Editing an antibody against a transcription-repair-coupling factor domain

The target is a transcription-repair-coupling factor C-terminal domain-containing protein from Planctomycetota.

Target sequence: MLEDELNDLFGRICPEVQKLLELAEIRILASAAGMRAITLNGNDIVFSLEKDNSKKVIDIFAKAPGKLRIPDPLTAYIRLESKYLEPDTICAVLRKMLRKKG

Starting antibody Fv, numbered sequentially along each chain: VH: QVQLVQSGAEVKKPGSSVKVSCKASGGTLLWSEVSWVRQAPGQGLEWMGRIFLILGKTNYAQKFQGRVTITADESTSTAYMELSSLRSEDTAVYYCASHTLMLSPDGQRSDIWGQGTMVTVSS VL: DIQMTQSPSSLSASVGDRVTITCRASQGVGKYLAWYQQKPGKAPKLLIYDASNLKTGVPSRFSGSGSGTDFTFTISSLQPEDIATYYCQQLFSDPDTFGGGTKVEIK

All structures and binding effects here are computed estimates, untested by experiment.

The first mutant combines heavy-chain E33→W, L101→V and R109→K. E33 salt-bridges target K83 and hydrogen-bonds to Y84, L101 lies against target L80, Y84 and V93, and R109 meets target E81. Is this beneficial, detrimental or neutral?

Prediction: Strongly detrimental. No reliable bound arrangement emerges. Losing the acidic group may matter, but the three edits cannot be separated.

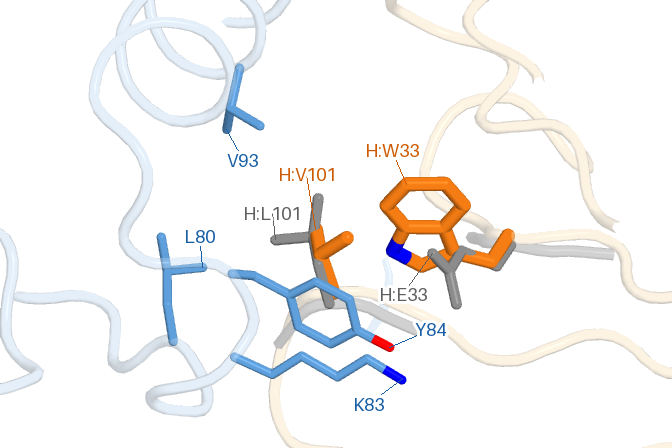
Heavy-chain L101→V and E33→W, old side chains gray and new ones orange, with target L80, K83, Y84 and V93 in blue. Each close-up shows one of several predicted models, with close polar atoms joined by dashes; the text counts only contacts that most of the models share.

Heavy-chain L103, in CDR-H3, pairs its backbone with that of target R79, while P105 grazes target K67. Is binding impaired by heavy-chain L103→H and P105→Y, together with E33→H?

Prediction: Yes, severely. The antibody cannot be placed with confidence, so contacts cannot tell us which edit is responsible.

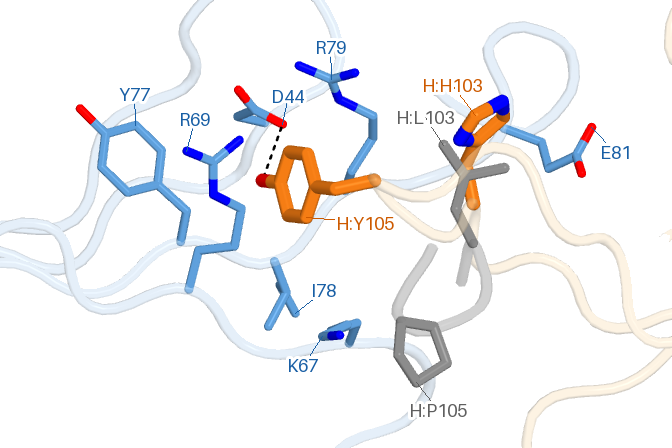
Heavy-chain L103→H and P105→Y near target K67, R69, R79 and E81.

Heavy-chain H99 hydrogen-bonds to target E81 and Y84, while light-chain L91 has no lasting target contact. Is a mutant with heavy-chain E33→L and H99→Y plus light-chain L91→E worse at binding than the starting design?

Prediction: Yes, far worse. Its placement is uncertain, perhaps because two hydrogen-bond partners of target Y84 change at once.

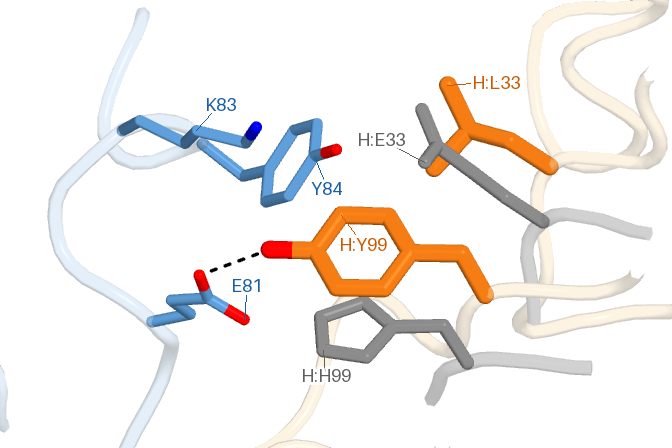
Heavy-chain H99→Y and E33→L with target E81, K83 and Y84.

Suppose we make heavy-chain L30→M in CDR-H1, where the leucine rests against target K96. Would that be an upgrade for binding?

Prediction: No, more of a wash. Methionine keeps the contact, suggesting that either nonpolar side chain suits the lysine's hydrocarbon stem.

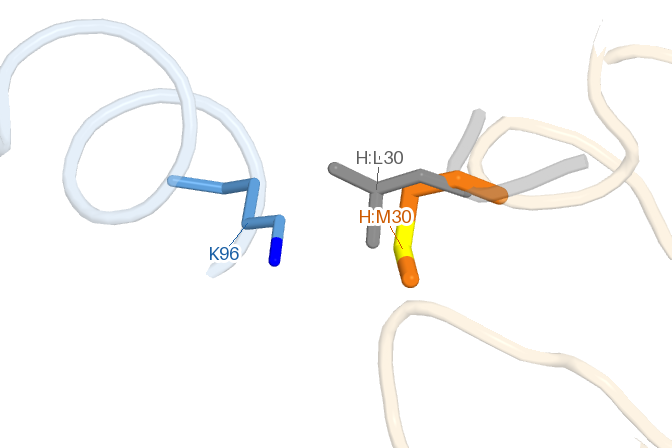
Heavy-chain L30→M beside target K96.

Besides its backbone bond, heavy-chain L103 leans on target R79 and E81. Which label fits L103→W alone: beneficial, detrimental or neutral?

Prediction: Detrimental. The modeled complex is unreliable, but a plausible reason is that tryptophan is too bulky to let the backbones pair.

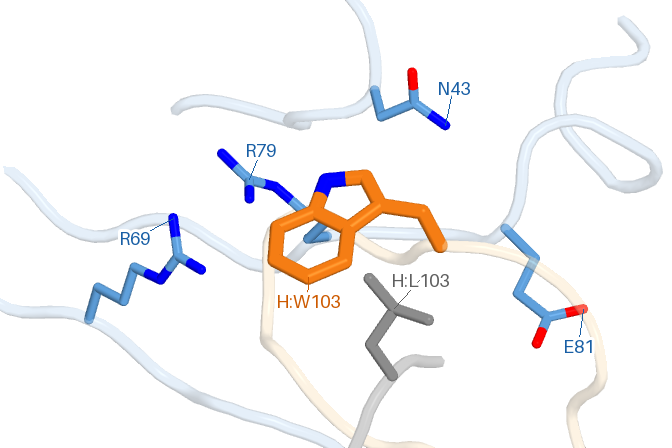
Heavy-chain L103→W, laid onto the earlier design's pose, near target N43, R69, R79 and E81.

Heavy-chain W31 hydrogen-bonds to the backbone of target K63 and nestles among A64, P65, V93, K96 and M97. Is binding impaired by W31→F?

Prediction: No, it's preserved. Phenylalanine gives up the hydrogen bond and target A64 and P65, while heavy-chain M102 gains target K67 and M97. An aromatic ring against the target helix may be enough.

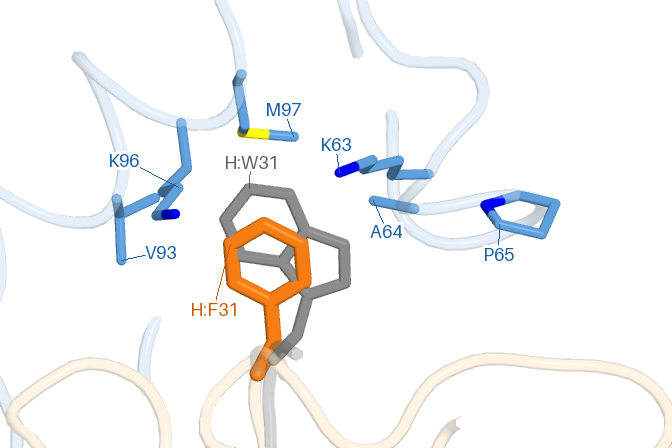
Heavy-chain W31→F among target K63, P65, V93, K96 and M97.

Light-chain K55, in CDR-L2, does not regularly meet the target. Does the K55→Q mutant bind worse than the best design so far?

Prediction: No, they're comparable. Glutamine also stays out of contact. Heavy-chain H99 loses its bond to target E81 and its packing with Y84, and heavy-chain R109 nears the like-charged target K83, at no evident net cost.

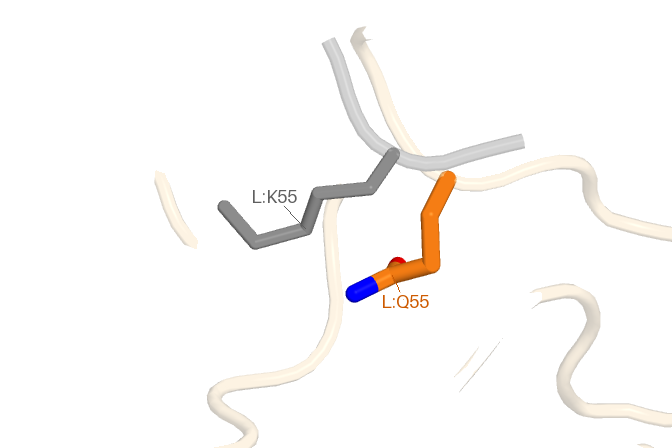
Light-chain K55→Q, with no target residue close enough to draw.

Suppose we combine heavy-chain S104→G and R109→W with light-chain Y32→A. Of the old residues, only R109 consistently touches the target, at E81. Would binding get an upgrade?

Prediction: No, it's about even. Tryptophan keeps that contact and adds a hydrogen bond to target E81, while the glycine and alanine stay clear. The contacts don't explain why the extra bond brings no gain.

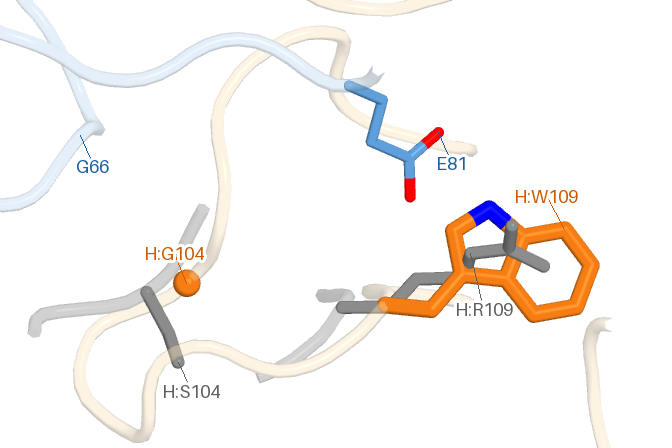
Heavy-chain R109→W and S104→G with target G66 and E81.

Heavy-chain F52, in CDR-H2, covers target Y84 and T89. Would you call F52→I beneficial, detrimental or neutral?

Prediction: Neutral. Isoleucine only brushes target Y84, and some neighboring contacts loosen. Gains elsewhere may compensate, including heavy-chain L55 against target T89 and a salt bridge from light-chain D96 to target K83.

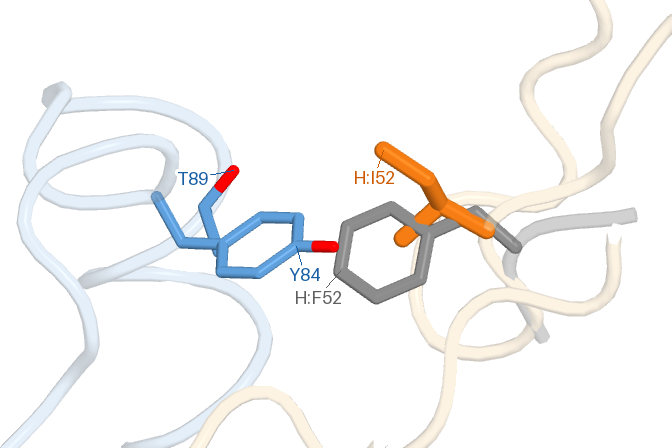
Heavy-chain F52→I beside target Y84 and T89.

Return to heavy-chain L103, lying along target R79 and E81. Is binding impaired by L103→I?

Prediction: No, it holds. Isoleucine keeps the backbone bond and both contacts, and also reaches target L80. Being leucine's size, it probably fits where tryptophan does not.

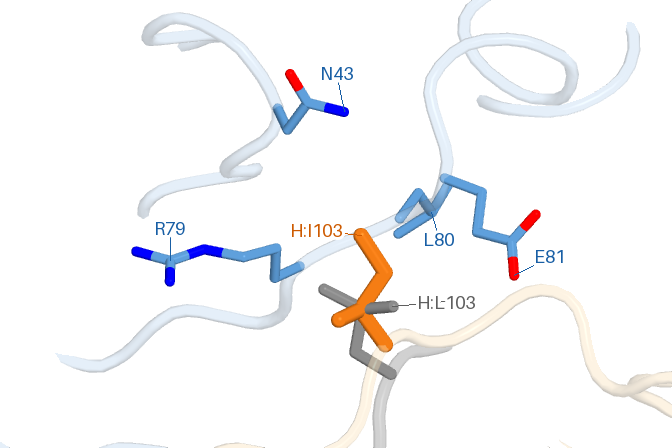
Heavy-chain L103→I with target R79, L80 and E81.

Next door, heavy-chain M102 sits among target A64, P65, I78 and L80. Is M102→F worse for binding than the best design so far, still the starting one?

Prediction: No, it's better, and the edit is carried forward. Phenylalanine trades target A64 for G66 and keeps the rest. A rigid ring may fill this nonpolar patch between loop and strand better than flexible methionine.

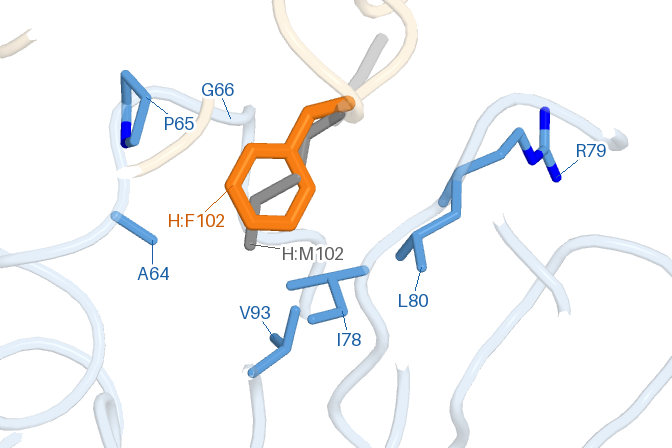
Heavy-chain M102→F among target A64, P65, G66, I78 and L80.

Suppose we add heavy-chain L101→I and S104→D with light-chain L91→D. Of these, only L101 engages the target, bonding backbone to backbone with E81 and touching L80, Y84 and V93. Is that an upgrade?

Prediction: Yes, an upgrade, and all three are kept. Isoleucine retains the backbone bond and target Y84, and heavy-chain D104 skims target K67. Light-chain D91 salt-bridges target K83, while heavy-chain E33 loses its own bridge. Acids near these lysines may help, though no single edit can take the credit.

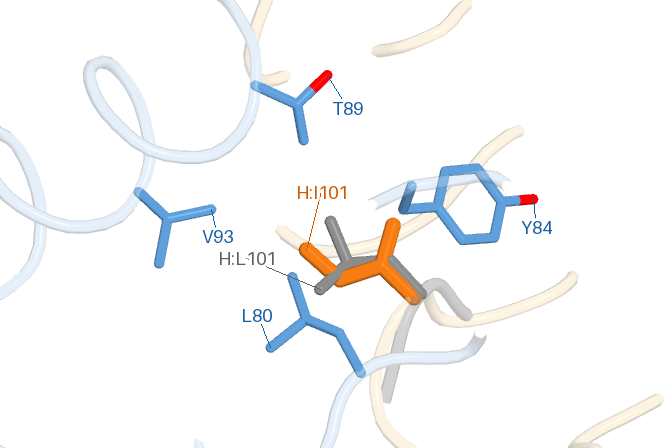
Heavy-chain L101→I with target L80, Y84, T89 and V93.

Heavy-chain I54, in CDR-H2, now meets A92 and K96 on the target helix. Choose a label for I54→V: beneficial, detrimental or neutral?

Prediction: Neutral. The shorter valine reaches only target A92, so this position's contact with K96 seems to contribute little.

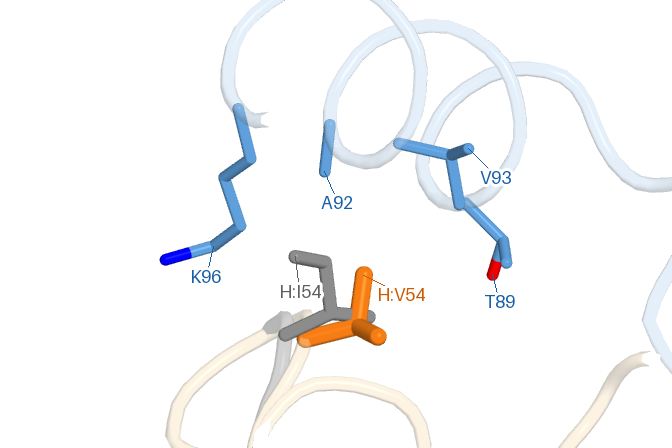
Heavy-chain I54→V near target A92, V93 and K96.

Heavy-chain I101 holds the backbone of target E81 and presses against Y84. Is binding impaired by I101→N?

Prediction: Yes, greatly. No dependable binding geometry is found. Asparagine could offer the same backbone bond, so the likely trouble is a polar amide in nonpolar surroundings.

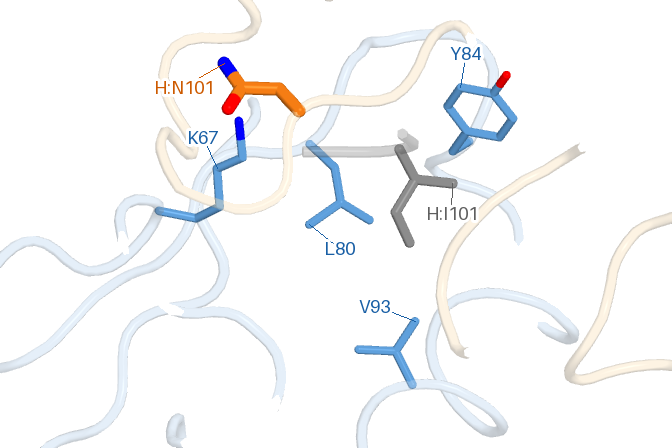
Heavy-chain I101→N, laid onto the earlier design's pose, with target L80, Y84 and V93.

Light-chain D96, in CDR-L3, has no stable partner on the target. Does the D96→Y mutant bind worse than the best design so far?

Prediction: No, it's better, and the edit stays. Tyrosine itself hardly reaches target K83, but heavy-chain E33 regains its salt bridge to that lysine and light-chain Y32 settles against it. Heavy-chain R109 goes from bridging target E81 to simply touching it. The benefit may be indirect, through a better arrangement around the lysine.

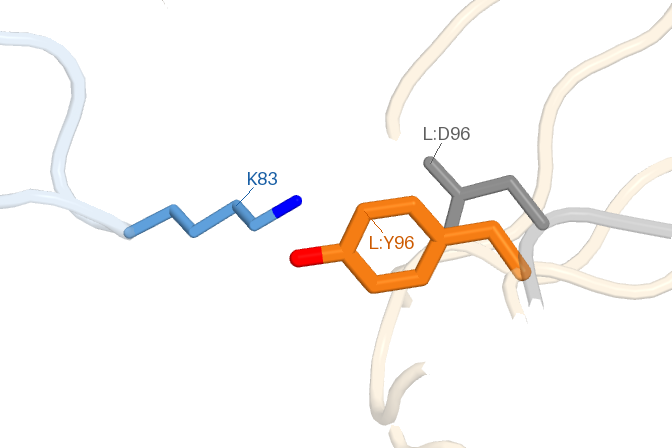
Light-chain D96→Y beside target K83.

Suppose we swap in heavy-chain E33→Y, T100→W and L103→S. E33 bonds to target K83 and Y84, T100 grazes target E81 and Y84, and L103 lines target R79 through E81. Would that be an upgrade?

Prediction: No, a large downgrade. Tryptophan finds target P65, but tyrosine merely touches target Y84 and serine keeps only the backbone bond. Heavy-chain H99 also loses its hydrogen bonds. These losses probably outweigh the new packing.

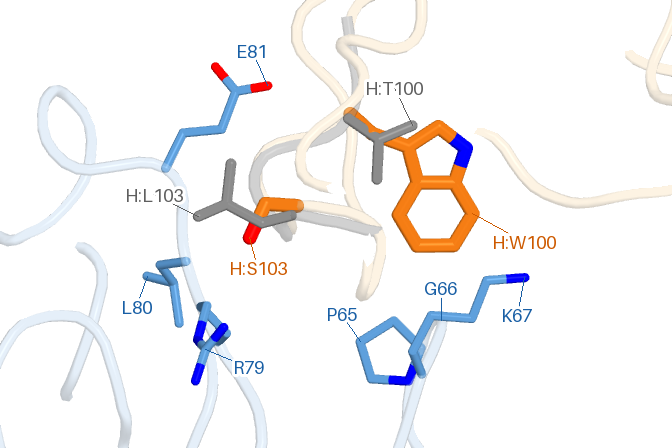
Heavy-chain L103→S and T100→W with target P65, R79, L80 and E81.

Take heavy-chain T100→D alone, replacing that light touch on target E81 and Y84. Is it beneficial, detrimental or neutral?

Prediction: Neutral. Aspartate salt-bridges target K67, and heavy-chain P105 gains a backbone hydrogen bond to target R69. The cost of stripping water from the charges may cancel the gain.

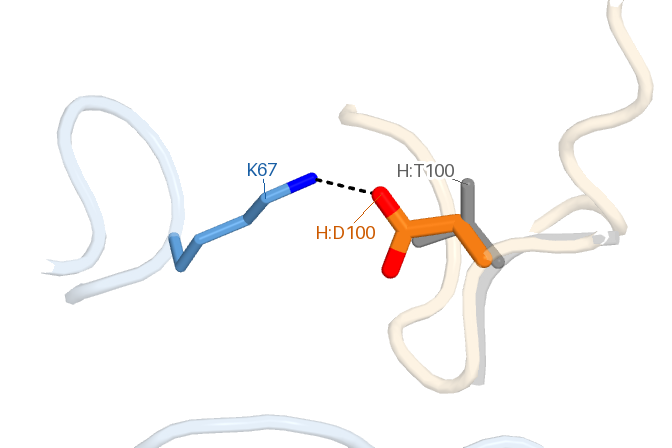
Heavy-chain T100→D beside target K67.

The best design overall carries heavy-chain L101→I, M102→F and S104→D with light-chain L91→D and D96→Y. It is predicted to bind far better than the start, with moderate confidence in its modeled interface.

Final sequence: VH: QVQLVQSGAEVKKPGSSVKVSCKASGGTLLWSEVSWVRQAPGQGLEWMGRIFLILGKTNYAQKFQGRVTITADESTSTAYMELSSLRSEDTAVYYCASHTIFLDPDGQRSDIWGQGTMVTVSS VL: DIQMTQSPSSLSASVGDRVTITCRASQGVGKYLAWYQQKPGKAPKLLIYDASNLKTGVPSRFSGSGSGTDFTFTISSLQPEDIATYYCQQDFSDPYTFGGGTKVEIK

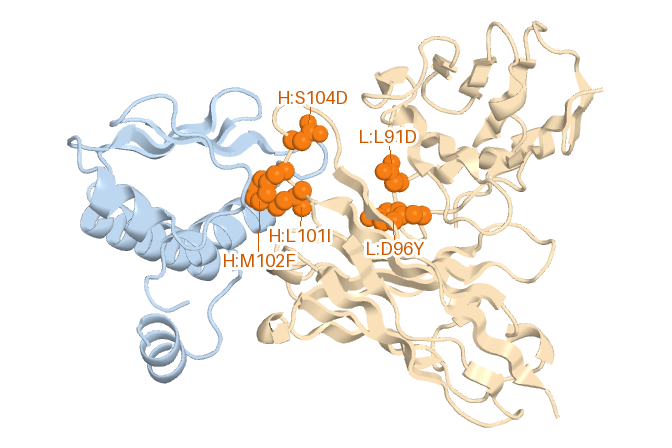
The final complex, target pale blue and antibody pale orange, with side chains that differ from the start as orange spheres.

So what does this target want? The predictions favor a heavy-chain CDR-H3 that pairs its backbone with target R79 and E81 and carries nonpolar side chains: isoleucine or leucine at 101 and 103, and phenylalanine at 102 against target P65, I78 and L80.

Around target K83 and Y84, they favor keeping heavy-chain E33 and H99 as polar partners, with tyrosine at light-chain 96 and possibly aspartate at light-chain 91, which ends with a backbone hydrogen bond to K83 in place of its salt bridge. Along the target helix, heavy-chain 30, 31, 52 and 54 each tolerate another nonpolar side chain, without predicted gain.

The predictions argue against asparagine at heavy-chain 101 and tryptophan at 103. Replacing heavy-chain E33 also looks risky: every mutant that does so fares far worse, though always alongside other edits. And an added hydrogen bond or salt bridge is no guarantee of better predicted binding.